Target, a MADF domain-containing protein from Spiruromorpha: MSSETMVWTDAMREILIKSVQRQECIWNFSNVDYRNATKKRQIFWEIAQEMSEMFGLALKGTHTSRQWQHLRDQYRRAKRRMELSTVQIKPWRFMHMLKFTDATDLAEANDPM

Starting minibinder, 76 residues: MSRRERRRREIRSQLPTLNRSIRETQERLRRAVARFRRAAGGDPEEARRAAAEIRKLMRYLRFKFIFRSELLRQLR

The two are predicted to dock like this:
């Protein structure tokens, strides 16, 4: 694998979101391992291995962790757009799937990592 | 080169690996079915392990076919 860029599809994104949701220390600021960078890197590596086998890919842990960060950023921007809109707008495709991160988003605004 | 054409090139480069992975998964499934049949009637724990692997491999094939379908759609 020499390519530094991986094609991500919505099917892959859905599986990544569900996989992260099952790993509480990645998203729950109250989890004892929330600030454990080594454990988080191991988890993203494990997700990458599972997804690679599932989709016939060669993902690294950095691919899954980077894509998770992109999804978190997109979610925050989508929330801001809906909060600032004076008209009803269509929610971002993954809006409801990422609601589980809401409490931690608030906590990170008060105690950035 | 445009962002769209760069994406299409990336998709074309991924398809051979995906197609090989599909064929390999199909072969693993065939072997798991054979394991299940050999274990039937005499080794219930091995039969359960083989059945679990069959279910996993069928699930992976479904995801791989869905993924391939989406990649091909983006090439059109």
């Amino acid at each position: 694998m020499s390519s530094e860029t991986m094609v991500w599809t919505d099917a892959m994104r859905e599986i990544l979101i569900k996989s992260v949701q099952r790993q509480e220390c990645i998203w729950n600021f109250s989890n004892v391992d929330y600030r454990n960078a080594t454990k988080k890197r191991q988890i993203f590596w494990e997700i990458a291995q599972e997804m690679s086998e599932m989709f016939g890919l060669a993902l690294k842990g950095t691919h899954t962790s980077r894509q998770w960060q992109h999804l978190r950023d997109q979610y925050r921007r989508a929330k801001r757009r809906m909060e600032l809109s004076t008209v009803q707008i269509k929610p971002w495709r993954f809006m409801h799937m990422l609601k589980f991160t809401d409490a931690t988003d608030l906590a990170e605004a008060n105690d950035p990592m | 080169m445009s962002r769209r054409e760069r994406r299409r090139r990336e998709i074309r480069s991924q398809l051979p690996t995906l197609n090989r992975s599909i064929r390999e998964t199909q072969e693993r499934l065939r072997r798991a079915v054979a394991r299940f049949r050999r274990a039937a009637g005499g080794d219930p724990e091995e039969a359960r392990r083989a059945a679990a692997e069959i279910r996993k491999l069928m699930r992976y094939l479904r995801f791989k076919f869905i993924f391939r379908s989406e990649l091909l759609r983006q090439l059109r």

The site combines the target's N-terminal loop, including Val7 and Thr9, with helical stretches at Asp10–Lys18 and Glu50–Phe55 and the loop residues Gly56 and Leu57. The starting binder lays Tyr60, Phe63, Lys64 and Phe67, all on its second helix, across a largely hydrophobic patch around target Met54 and Phe55. Its first helix reaches target Val7 and Glu53.

All structures and binding changes here are computed, not measured in the lab. Each mutant makes one substitution in the parent sequence, meaning the best binder so far.

## Mutant 1: R59A

Q: After R59A, is the binder predicted to bind more or less avidly?

A: Apparently neither, so the parent sequence stays. Binder Arg59, on helix 2, only grazes target Glu50 and Met54. Alanine makes no lasting contact, but there is probably little to lose. Elsewhere, binder Glu10 picks up target Thr5.

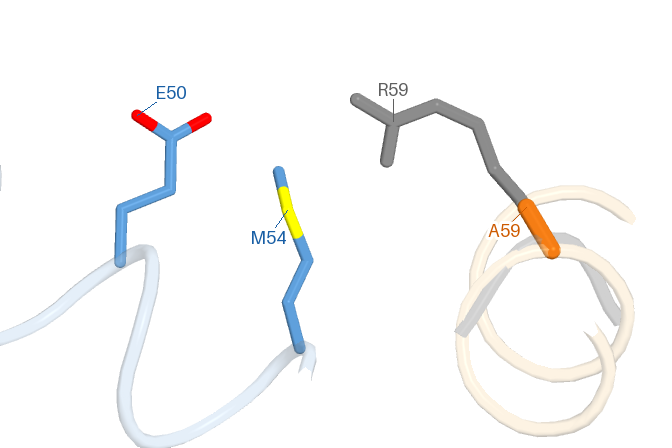
R59A beside target Glu50 and Met54, with the old side chain gray, the new one orange and target residues blue. Each close-up shows one of several predicted models, with close polar atoms joined by dashes; the text counts only contacts that most of the models share.

## Mutant 2: Q14E

Q: Does Q14E make this a weaker binder in the model?

A: Yes, weaker. Gln14, on the binder's first helix, brushes target Met6, Val7 and Leu57. With glutamate the binder cannot be placed reliably, perhaps because a charge is costly among these nonpolar neighbors.

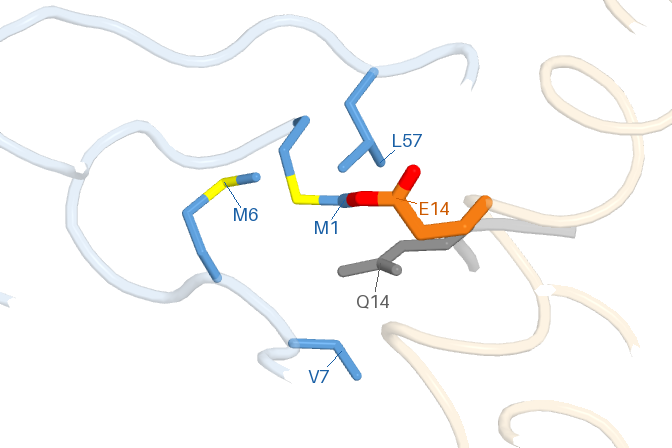
Q14E with target Met1, Met6, Val7 and Leu57.

## Mutant 3: K64Y

Q: Does K64Y tighten or loosen the modelled complex?

A: It loosens it. Binder Lys64 hydrogen-bonds to the backbone of target Glu53 and lies against Met54 and Phe55. The mutant's docking is uncertain, but a rigid ring may not fit where a slender, flexible chain does.

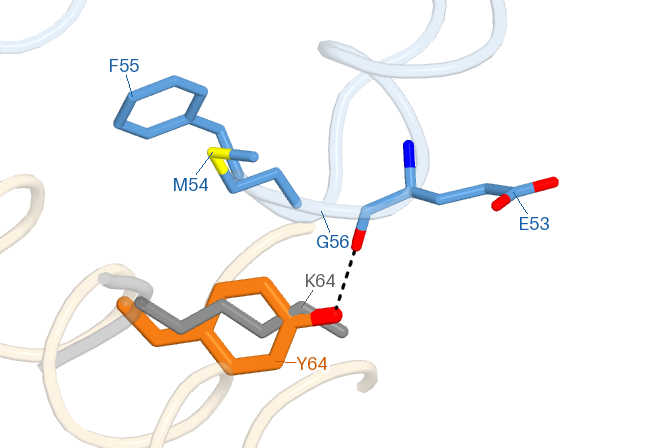
K64Y with target Glu53, Met54, Phe55 and Gly56.

## Mutant 4: S21I

Q: How does S21I rank against the parent sequence in predicted binding?

A: Below it. Binder Ser21, on helix 1, sits lightly against target Gly56, and isoleucine leaves the binding geometry unresolved. A nonpolar side chain that branches close to its backbone may be awkward beside this loop.

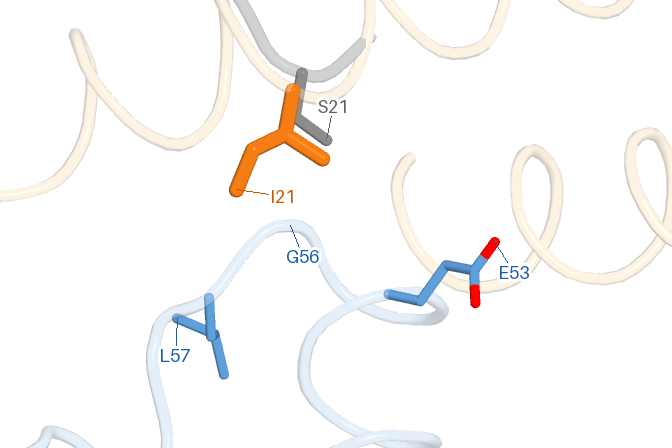
S21I laid onto the earlier design's pose, with target Glu53, Gly56 and Leu57.

## Mutant 5: L71Q

Q: Is L71Q expected to damage binding?

A: It is; predicted binding suffers. Binder Leu71, late in helix 2, just reaches target Val7 and Thr9. Glutamine yields no trustworthy arrangement, which suggests that even this light hydrophobic cover is useful.

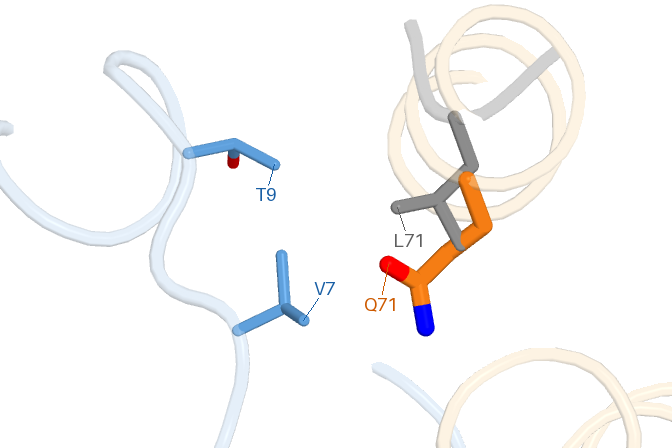
L71Q with target Val7 and Thr9.

## Mutant 6: R59M

Q: After R59M, does the modelled binder hold on more or less avidly?

A: Neither, it seems. Methionine gives up binder Arg59's faint touch on target Glu50 and Met54 and finds no stable partner. Together with alanine, it marks this position as tolerant.

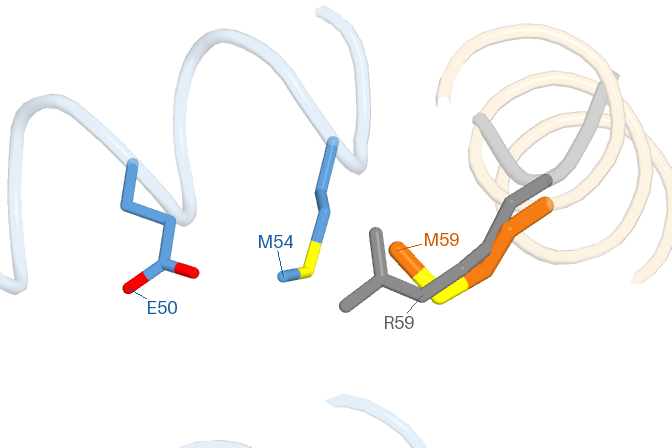
R59M with target Glu50 and Met54.

## Mutant 7: Y60Q

Q: Does Y60Q weaken predicted binding?

A: Yes. Binder Tyr60 rests on target Glu53 and Met54, whereas the glutamine mutant has no dependable placement. The broad aromatic face probably covers the methionine better than a smaller amide can.

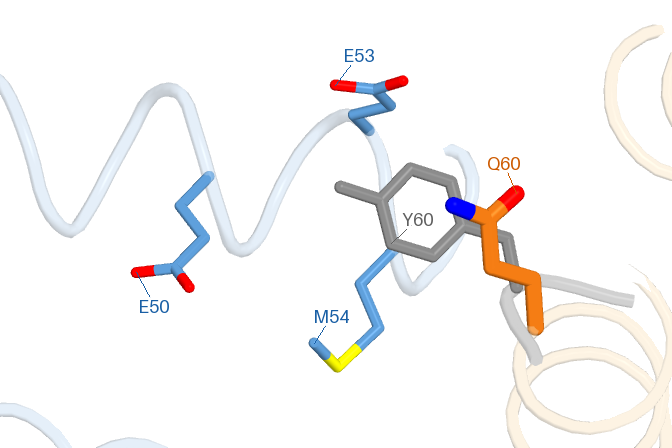
Y60Q with target Glu50, Glu53 and Met54.

## Mutant 8: E70V

Q: Does E70V tighten or loosen the computed complex?

A: It loosens it. Binder Glu70, on helix 2, packs against target Thr9 and sits near the similarly charged Asp10. Removing that repulsion sounds helpful, yet valine leaves the docking in doubt. It may lack the necessary reach and polarity, and it is less comfortable in a helix.

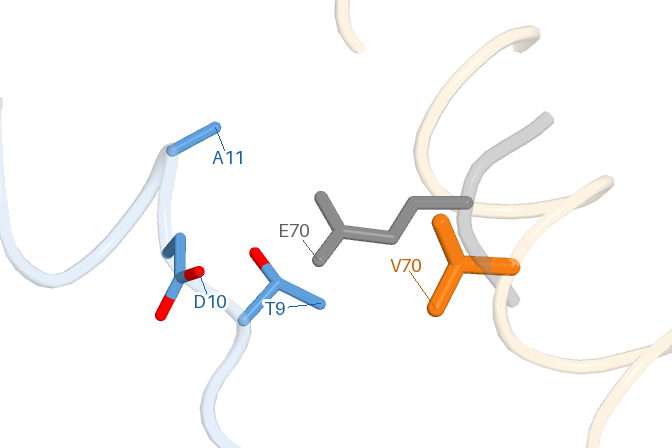
E70V with target Thr9, Asp10 and Ala11.

## Mutant 9: S21H

Q: Where does S21H stand against the parent sequence in predicted binding?

A: Level with it. Histidine settles against target Gly56, which serine only skims, and binder Leu71 gains packing on target Val7. The substitution is not kept, but it suggests that isoleucine's problem here is shape or polarity more than size.

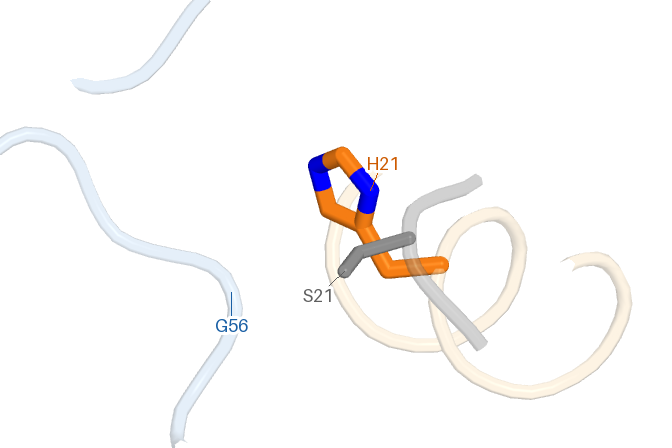
S21H with target Gly56.

## Mutant 10: L18F

Q: Does L18F harm binding in the model?

A: It does. Binder Leu18, on helix 1, lies at the edge of target Phe55 and Gly56. Phenylalanine gives no clear binding mode, possibly because the larger ring crowds this spot.

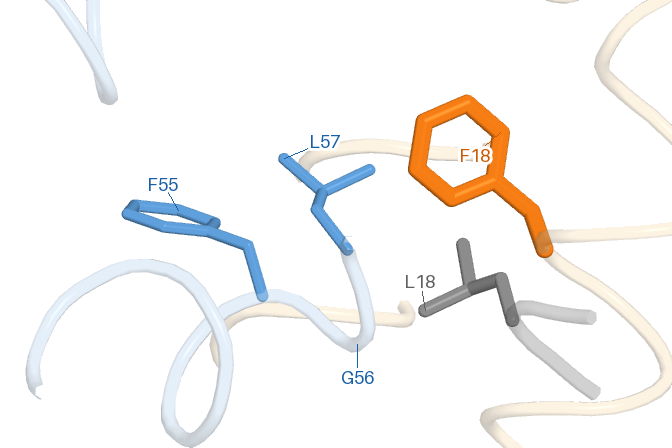
L18F with target Phe55, Gly56 and Leu57.

## Mutant 11: R28I

Q: After R28I, should we expect more or less avid binding?

A: Predicted binding looks unchanged. Binder Arg28, on helix 1, forms a salt bridge with target Glu53. Isoleucine has no persistent contact, while binder Leu71 gains one with target Val7. The bridge seems dispensable, as surface salt bridges often are.

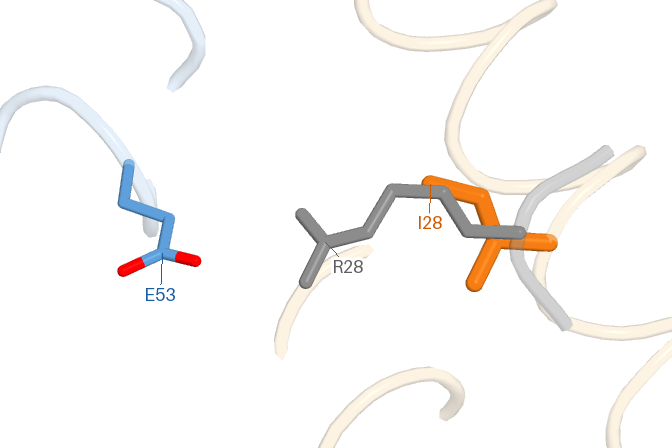
R28I with target Glu53.

## Mutant 12: I66V

Q: Does I66V make a weaker binder, by prediction?

A: No, computed binding is about the same. Binder Ile66, on helix 2, scarcely reaches target Ala11, so the shorter valine probably sacrifices little by losing that touch. Binder Glu10 also gains packing on target Thr5.

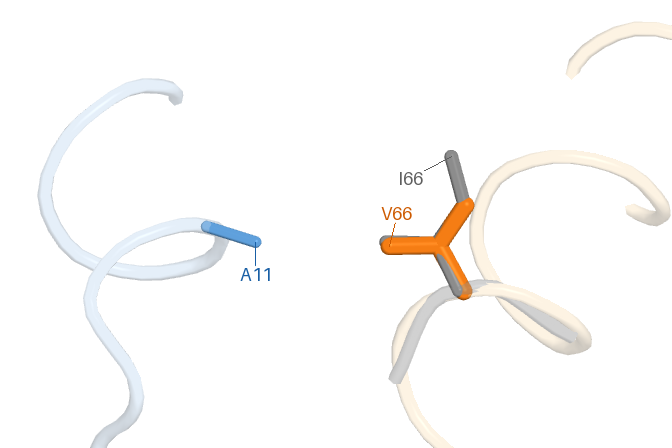
I66V with target Ala11.

## Mutant 13: R7F

Q: Does R7F tighten or loosen the modelled complex?

A: Neither. Binder Arg7, early in helix 1, grazes target Val7 and Trp8. Phenylalanine sits more fully on that valine without evident benefit, so the starting design remains the parent sequence.

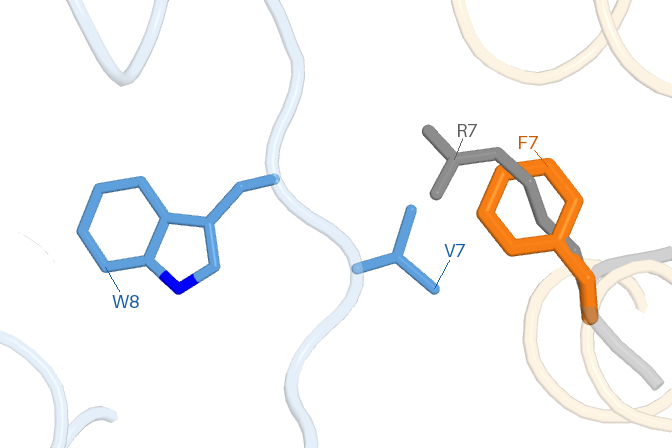
R7F with target Val7 and Trp8.

## Mutant 14: K64Q

Q: How does K64Q rank against the parent sequence in predicted binding?

A: Above it, and the substitution is carried forward. Lysine hydrogen-bonds to the backbone of target Glu53 and packs against Met54 and Phe55. Glutamine instead bonds to the backbone of target Met54 and packs on that same residue. Unlike tyrosine it is slim and flexible, and its shorter reach may seat the helix better.

Elsewhere, binder Leu18 now packs against target Phe55, and binder Glu70 hydrogen-bonds to target Thr9 and meets Asp10. Binder Tyr60 loses its packing on target Glu53.

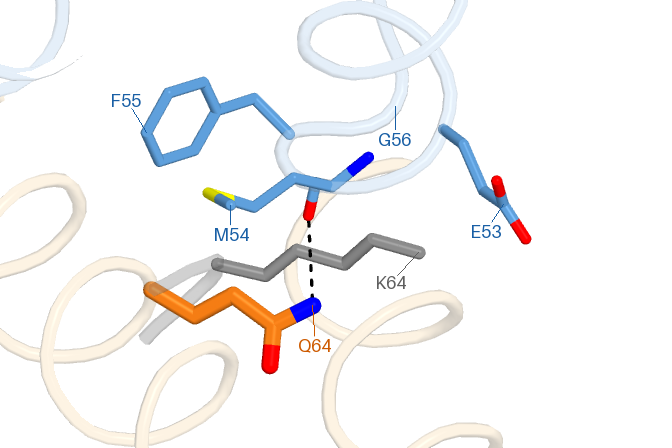
K64Q with target Glu53, Met54, Phe55 and Gly56.

## Mutant 15: F67S

Q: Is F67S expected to damage binding?

A: No, predicted binding improves greatly, and this becomes the parent sequence. Binder Phe67 lies against target Thr9, Met12 and Phe55. Serine lets go of the methionine, keeps the other contacts and adds a hydrogen bond to Thr9.

On helix 1, binder Gln14 now packs on target Val7 and bonds to its backbone, while binder Ser21 bonds to the backbone of target Gly56. Binder Glu70 loses its bond to target Thr9 and its packing on Ala11. A plausible reading is that removing the bulky ring lets both helices settle against the target.

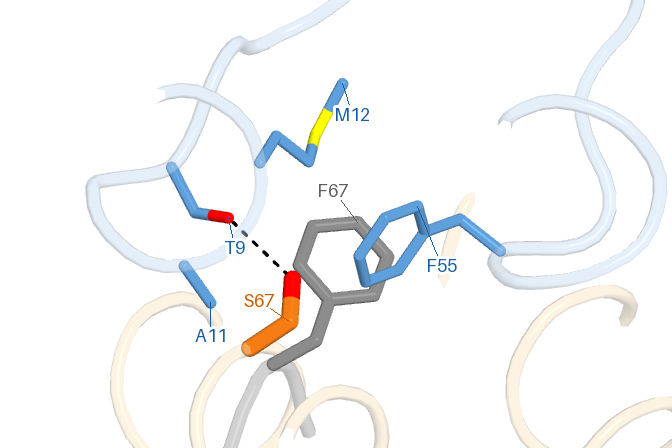
F67S with target Thr9, Ala11, Met12 and Phe55.

## Mutant 16: L18I

Q: After L18I, is the binder predicted to bind more or less avidly?

A: Less avidly, it seems, so leucine stays. Binder Leu18 rests against target Phe55, which isoleucine hardly reaches, and binder Thr17 loses its hydrogen bond to the backbone of target Gly56. With phenylalanine also unfavorable, shape appears to matter beyond hydrophobicity.

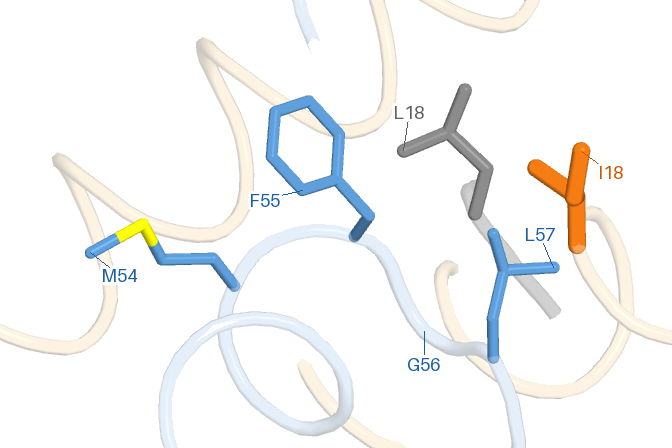
L18I with target Met54, Phe55, Gly56 and Leu57.

## Mutant 17: T17G

Q: Does T17G make this a weaker binder in the model?

A: No, a stronger one by prediction, and it becomes the parent sequence. Binder Thr17, on helix 1, packs on target Gly56 and hydrogen-bonds to its backbone, whereas glycine only brushes Phe55 and Gly56. The contacts do not explain the gain.

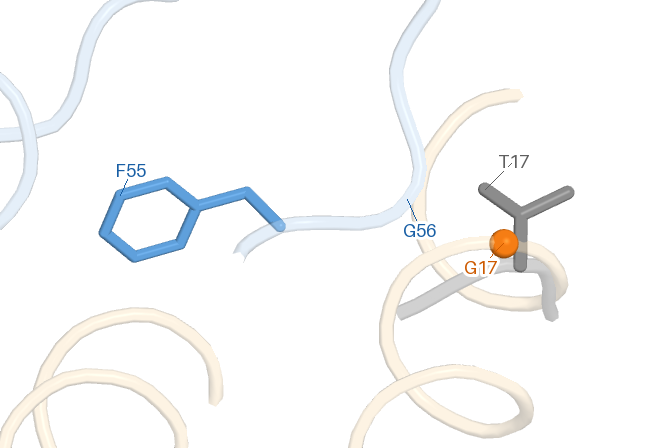
T17G with target Phe55 and Gly56.

## Mutant 18: E10I

Q: Does E10I tighten or loosen the computed complex?

A: Neither, so glutamate stays. Binder Glu10, on helix 1, lies along target Met1, Thr5, Met6 and Val7. Isoleucine contacts target Glu4, Met6 and Val7, while binder Gln14 loses its packing on target Val7. This loop seems to accommodate either side chain.

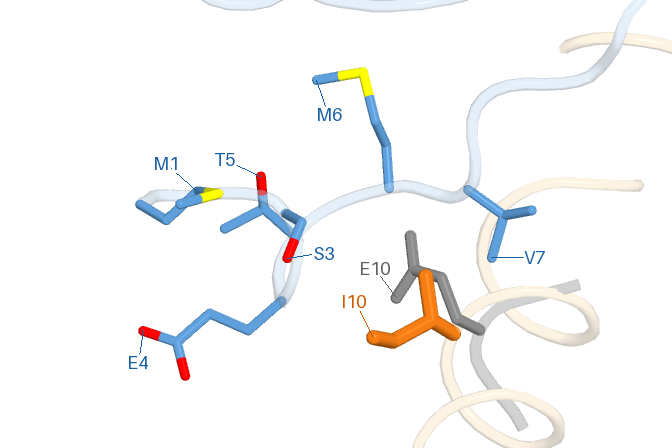
E10I with target Met1, Glu4, Thr5, Met6 and Val7.

## What this target wants

The best design carries K64Q, F67S and T17G: MSRRERRRREIRSQLPGLNRSIRETQERLRRAVARFRRAAGGDPEEARRAAAEIRKLMRYLRFQFISRSELLRQLR

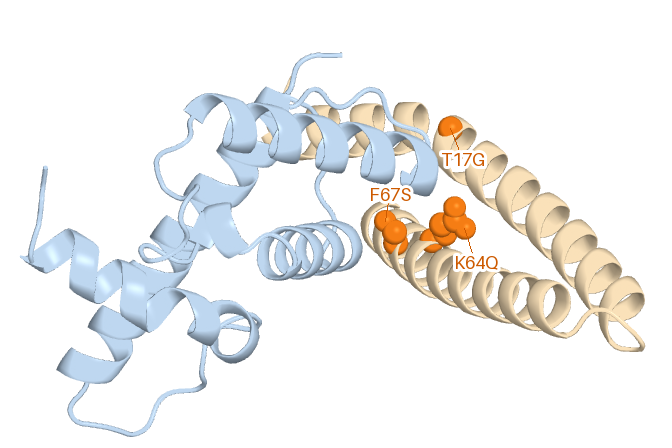
The whole final complex, with the target pale blue, the binder pale orange and side chains that differ from the start as orange spheres.

This design has a confidently modelled interface and is predicted to bind far better than the start. The predictions favor modest polar side chains placed to form hydrogen bonds. Binder Ser67 pairs with target Thr9, while binder Gln64, Gln14 and Ser21 reach the target backbone at Met54, Val7 and Glu53/Gly56, respectively. Glycine is preferred to threonine at binder position 17, for unclear reasons.

Around these bonds, the predictions favor well-fitted hydrophobic packing: binder Leu18 on target Phe55, binder Tyr60 on target Met54, and binder Leu71 on target Val7 and Thr9. Binder Phe63 covers target Ala11, Glu14 and Ile15, though no mutant tests it. Binder positions 7, 10, 28, 59 and 66 tolerate the substitutions tried.

On the binder, the predictions argue against aromatic bulk at 18, 64 and 67, isoleucine at 18 or 21, a negative charge at 14, and glutamine at 60 or 71. They also favor keeping Glu70 over valine, despite the like charge of target Asp10 nearby.